Interviewer: How does a nanobody grip a site made of strands and loops, where exposed hydrophobic side chains lie among acids and arginines?

Designer: It has to cover the greasy patches while giving the polar groups suitable partners. The target here is a bacterial cupin type-2 domain-containing protein. Every structure and verdict on binding comes from computation, not measurement.

Interviewer: The target sequence is: MTEGAMRLQAMATLLMENDRVRVWRYDFEPGAETGWHVHGHEYVITTLTDCALVLELPDGERRESFIPSGSAYSRPKGTEHNVINGGPAPMSFVEVELKDA

The starting nanobody, numbered sequentially along its chain, is: QVQLQESGGGLEQAGDSLRLSCAASGLTLDILADGWFRQAPGKEREFVAYIRWSDGATYYTNSVKGRFTISRDNAKNTVYLQMNSLKPEDTAVYYCARAGRSRDSSSPEGDFYWGQGTQVTVSS

Where does a mutant with A99R and F112E land relative to that start?

Designer: Far below it, in the prediction. Both binder residues sit in CDR3 and originally touch target F66, with F112 also lying along target E64 and S65. The mutant has no reliable pose. Putting charges beside an aromatic ring, with one acid near another, plausibly spoils the fit. The start remains our working design.

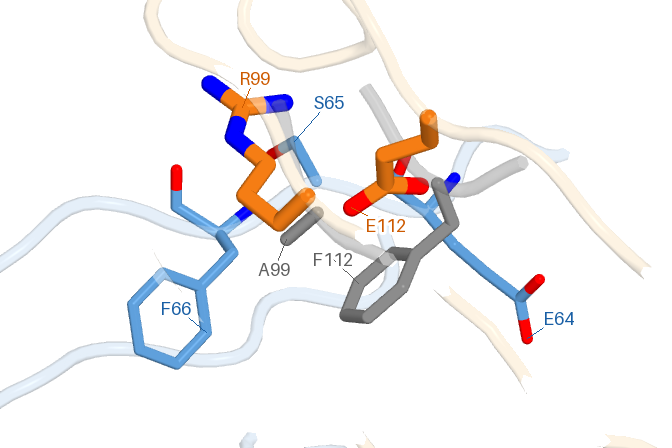
A99R and F112E overlaid on the earlier pose by target E64, S65 and F66, with old side chains gray, new ones orange and target residues blue. These views use one predicted model apiece and draw its polar contacts as dashes; only those that persist from model to model count as bonds in the text.

Interviewer: Is P108T with G110K favourable for binding?

Designer: No, it is predicted to be strongly unfavourable. In the binder's CDR3, P108 rests against target I67, S71, A72 and Y73, while G110 makes a backbone hydrogen bond with target F66. No convincing pose survives. Proline and glycine both shape loops, so either replacement could be responsible.

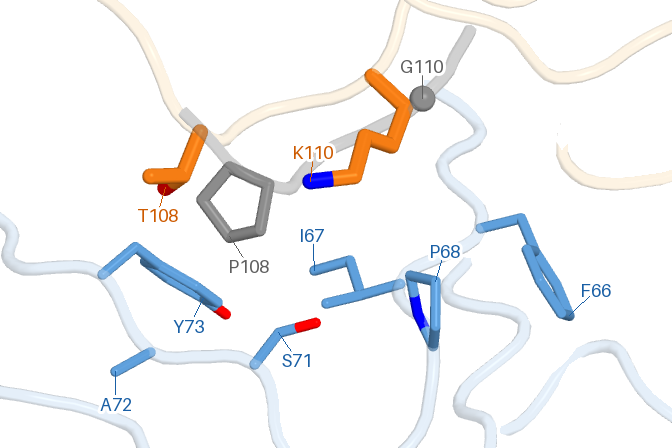
P108T and G110K near target F66, I67, P68 and Y73.

Interviewer: Is Y50R with P108N predicted to improve on the working design?

Designer: No, it is a large step backward, with no dependable placement. Binder Y50, in CDR2, normally hydrogen-bonds to target D50 and leans on target F66 and P88. Arginine could pair with the acid but may replace the ring poorly, and asparagine brings a polar amide to the proline's largely hydrophobic patch.

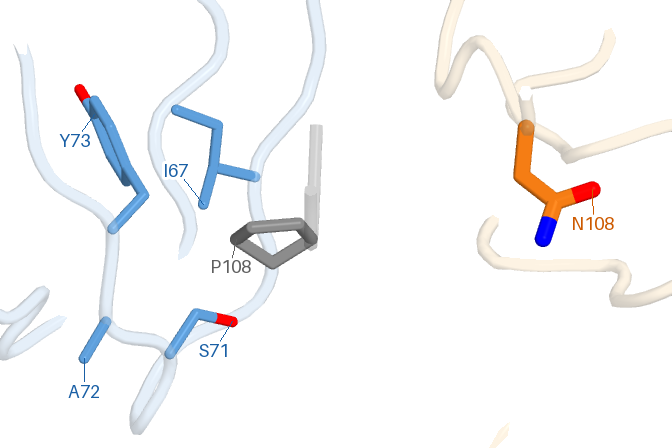
P108N overlaid on the earlier pose by target I67, S71, A72 and Y73.

Interviewer: Would Y59E with G110E change how the nanobody binds?

Designer: Yes, it is expected to bind more weakly. Binder position 59, in CDR2, goes from grazing the target to resting on its P88, but position 110 loses its backbone bond and the pose shifts. Binder L32 leaves target F66, and binder E44 comes close to target E64, a like charge. The displacement may cost more than the new contacts repay.

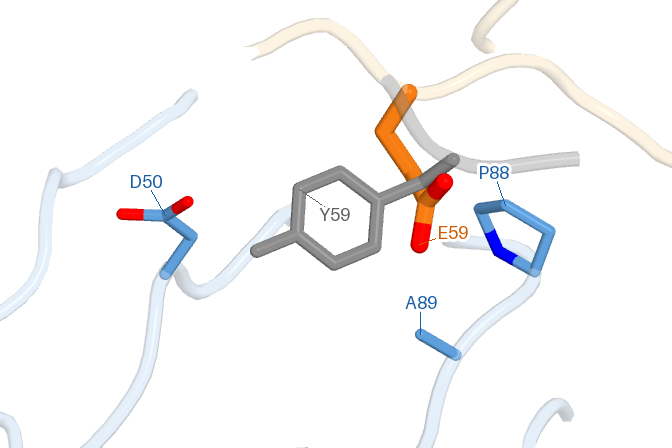
Y59E beside target D50, P88 and A89.

Interviewer: Where does E109L with F112R land?

Designer: Far below the working design, as modelled. Binder E109, in CDR3, forms salt bridges with target R63 and R75 and a hydrogen bond with target S65. Leucine can supply none of those, and arginine at 112 removes the ring beside target F66. The mutant's pose is too uncertain to show which loss matters more.

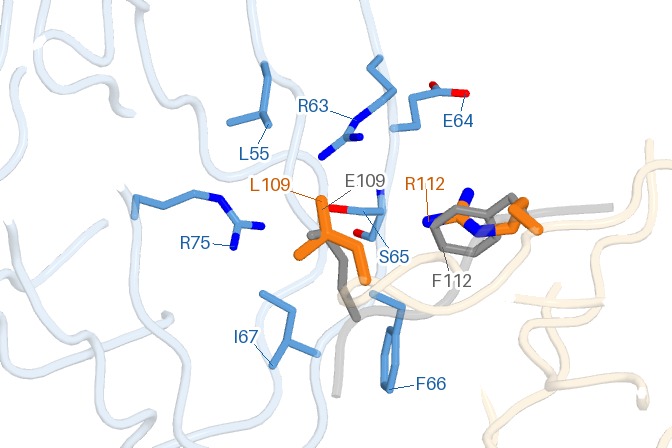
E109L and F112R overlaid on the earlier pose by target R63, S65, F66 and R75.

Interviewer: Is Y59F with P108L a favourable change?

Designer: No, the prediction is much worse. Binder residue 59 hardly reaches the target either way. Leucine at 108 only brushes target A72 and Y73, and binder E109 loses its packing against target S65. I suspect the proline's compact shape matters beyond its hydrophobicity, though the paired mutation prevents a firm assignment.

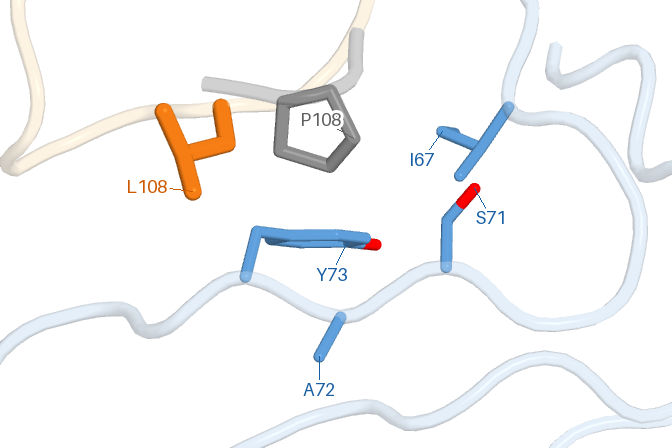
P108L beside target I67, S71, A72 and Y73.

Interviewer: Does Y59H with S106T improve on the working design?

Designer: Yes, it is a predicted improvement, and both mutations carry forward. Binder H59 skims target D50, P88 and A89 as the tyrosine does. Position 106, in CDR3, has no lasting contact before or after, and the binder's framework W114 loses touch with target E64. These contacts don't explain the gain.

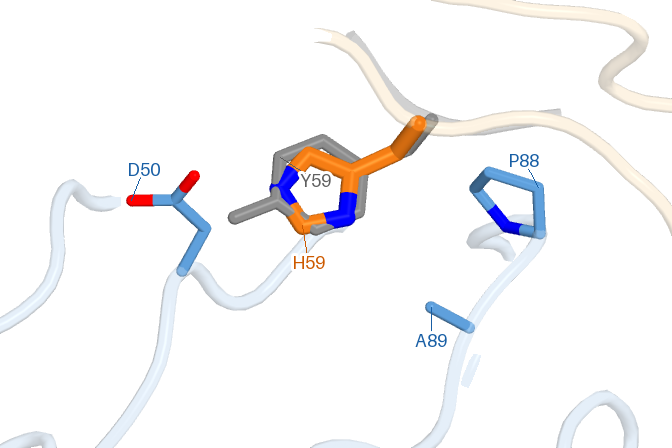
Y59H beside target D50, P88 and A89.

Interviewer: Would A33I make any difference to binding?

Designer: Yes, the modelled binding is stronger, so it joins the working design. This CDR1 residue touches target F66 both as alanine and as isoleucine. The larger, branched side chain probably covers more of the ring. As a lone mutation, it can take the credit.

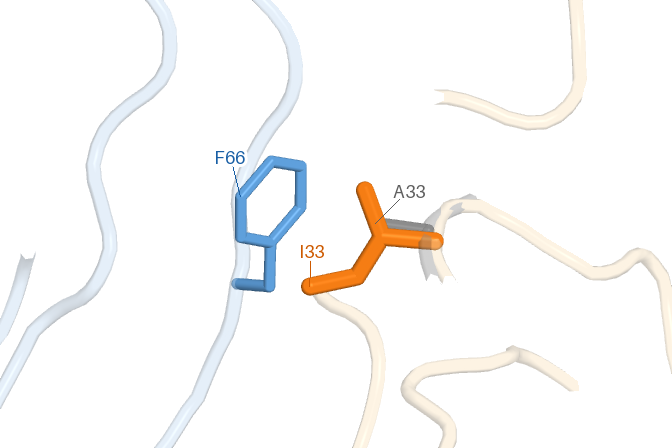
A33I beside target F66.

Interviewer: Where does S107D land against that updated design?

Designer: On par in the prediction, so the serine stays. That CDR3 serine has no regular partner, whereas aspartate forms a salt bridge with target R75. An exposed ion pair may only just repay the cost of taking water away from both charges.

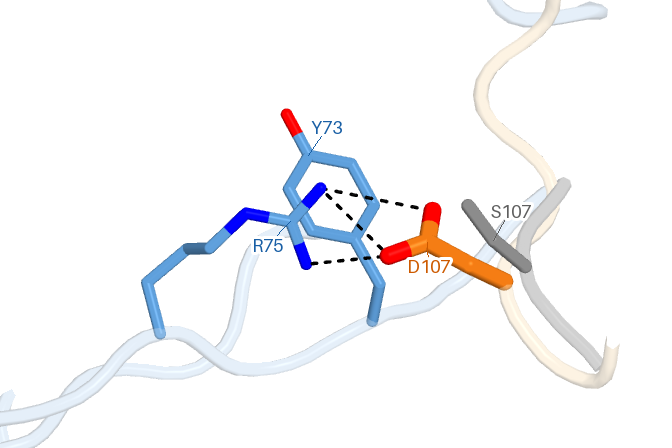
S107D beside target Y73 and R75.

Interviewer: Is F112L favourable?

Designer: No, it is computed to be unfavourable. Leucine keeps the contacts with target E64 and S65 and adds a backbone hydrogen bond to E64, which binder W114 also touches again. But it no longer reaches target F66. That suggests the phenylalanine's contact with that ring outweighs those additions.

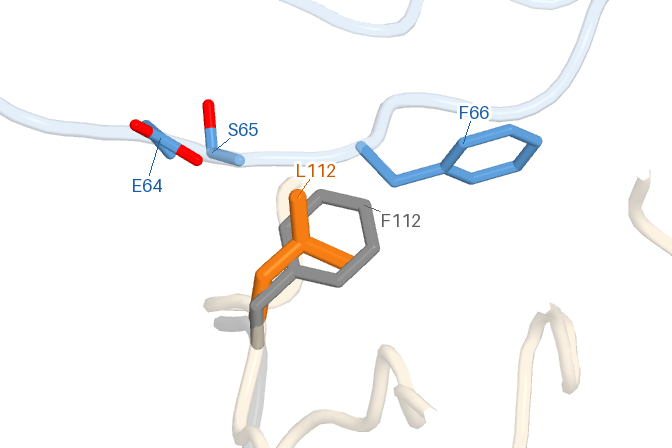
F112L beside target E64, S65 and F66.

Interviewer: Is Y50I with P108S predicted to be an improvement?

Designer: No, it is a major setback, without a trustworthy pose. Isoleucine lacks the hydroxyl that binder Y50 can offer target D50, and serine offers little hydrophobic surface to target I67 and Y73. Either change could undermine the interface.

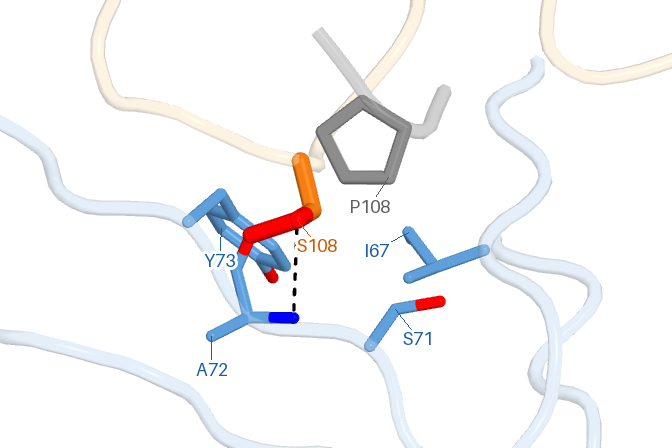
P108S overlaid on the earlier pose by target I67, S71, A72 and Y73.

Interviewer: Would L32M with G110Y alter binding?

Designer: No, predicted binding is essentially unchanged, and neither is kept. In CDR1, methionine touches target F66 and P68 as leucine does. Binder Y110 preserves the backbone bond and adds packing on those same residues, while binder P108 slips off target I67 and S71. The gains and losses may cancel. Evidently position 110 need not be glycine.

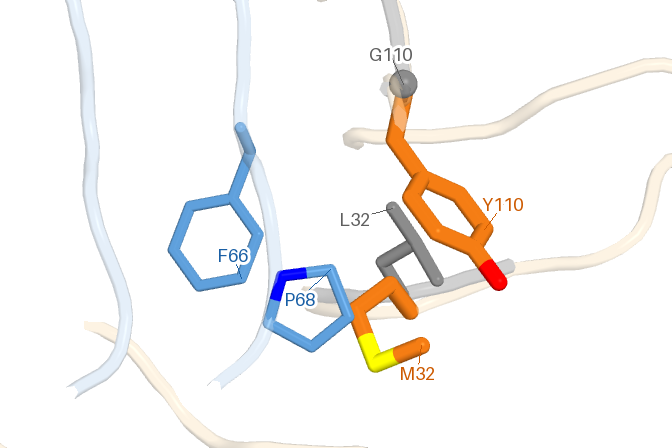
L32M and G110Y beside target F66 and P68.

Interviewer: Where does A99P land?

Designer: Far below the working design, by prediction. The pose moves, and binder residue 99 meets target P68 instead of F66. Binder G110 loses its backbone bond, and binder P108 leaves target I67 and S71. Proline restricts the backbone and lacks an amide hydrogen, so it may distort the base of CDR3.

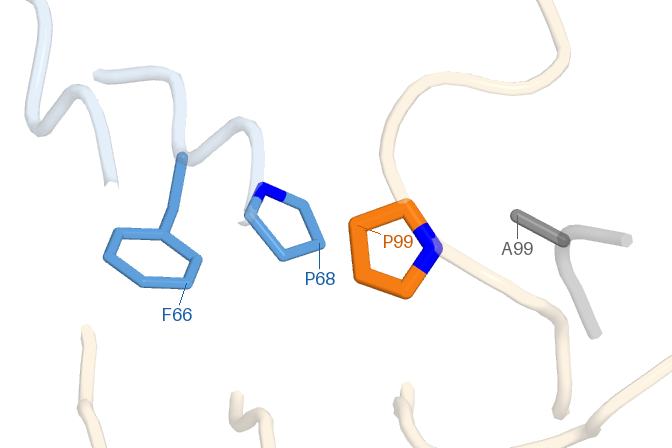
A99P by target F66 and P68, with the old binder overlaid on the new pose.

Interviewer: Is Y50R with P108V favourable?

Designer: No, it is predicted to be highly unfavourable, and no credible pose emerges. Valine is close to proline in size but cannot restrain the loop in the same way near target I67 and Y73. Arginine again removes the binder's ring from target F66 and P88, so the blame cannot be divided.

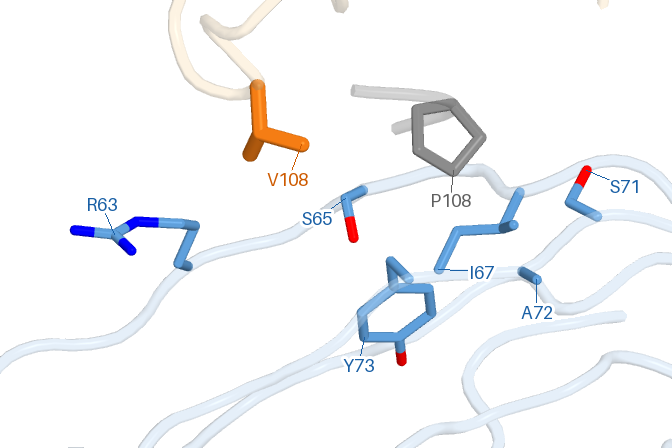
P108V overlaid on the earlier pose by target I67, S71, A72 and Y73.

Interviewer: Does L32Y with S107D improve on the working design?

Designer: Yes, the prediction improves, and both are adopted. Binder Y32 keeps the contacts with target F66 and P68, D107 pairs with target R75, and W114 returns to target E64. Since S107D alone is neutral on the same background, the gain points to the tyrosine, alone or in combination. Its broad face may suit those two rings better than leucine does.

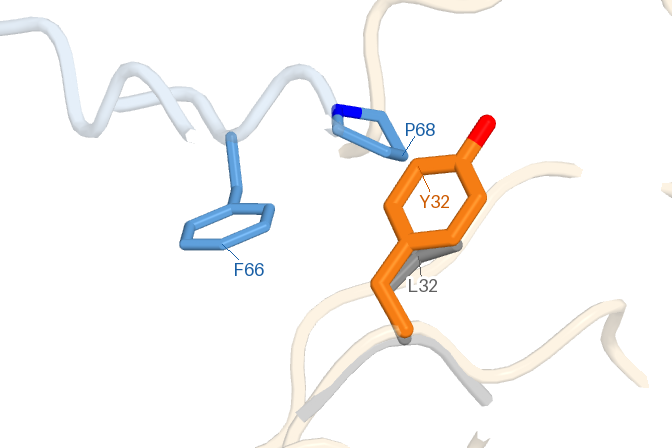
L32Y beside target F66 and P68.

Interviewer: Would R52L with E109Q change binding?

Designer: Yes, it is expected to weaken it. In CDR2, binder R52 trades its salt bridge with target D50 for a leucine contact with target F66. Binder Q109 still hydrogen-bonds to target S65, but its salt bridge to target R75 becomes a plain hydrogen bond. Giving up two ion pairs probably costs more than the extra packing returns.

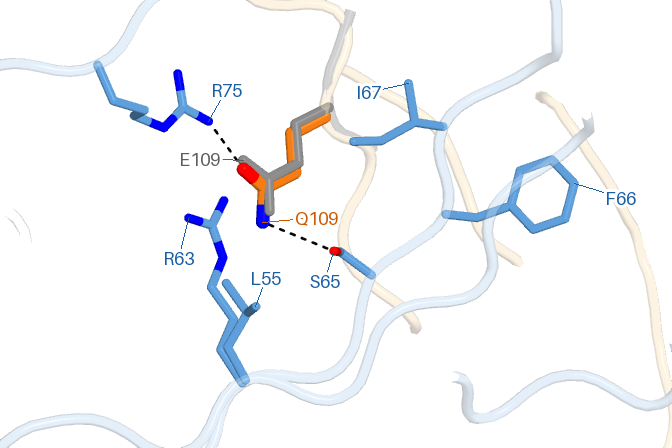
E109Q beside target R63, S65, I67 and R75.

Interviewer: Which design comes out best overall?

Designer: The one carrying L32Y, A33I, Y59H, S106T and S107D. It is predicted to bind far better than the start, with a confidently modelled interface.

Its sequence is: QVQLQESGGGLEQAGDSLRLSCAASGLTLDIYIDGWFRQAPGKEREFVAYIRWSDGATHYTNSVKGRFTISRDNAKNTVYLQMNSLKPEDTAVYYCARAGRSRDSTDPEGDFYWGQGTQVTVSS

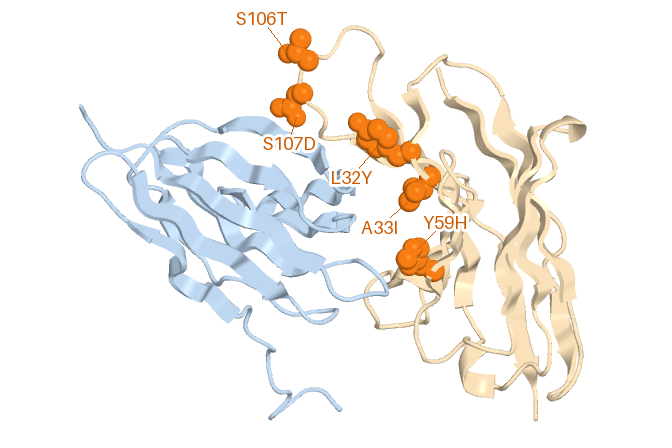
The final complex, with the target pale blue, the binder pale orange and side chains that differ from the start as orange spheres.

Interviewer: What does this target want from a binder?

Designer: The predictions favour a hydrophobic enclosure around target F66: on the binder, tyrosine at 32, isoleucine at 33, alanine at 99 and phenylalanine at 112, with the backbone at 110 hydrogen-bonded to it. They also favour keeping binder P108 against target I67 and Y73, and binder Y50 between target D50, F66 and P88, although those two are only changed in paired mutations.

Around that core, the modelled interface matches charges: binder R52 with target D50, binder D107 and E109 with target R75, and framework E44 and R45 with target R62 and E64, respectively. An added salt bridge alone does not guarantee a gain. The predictions argue against proline at binder position 99, leucine at 112, and combinations that put charges into the core or strip away existing ion pairs.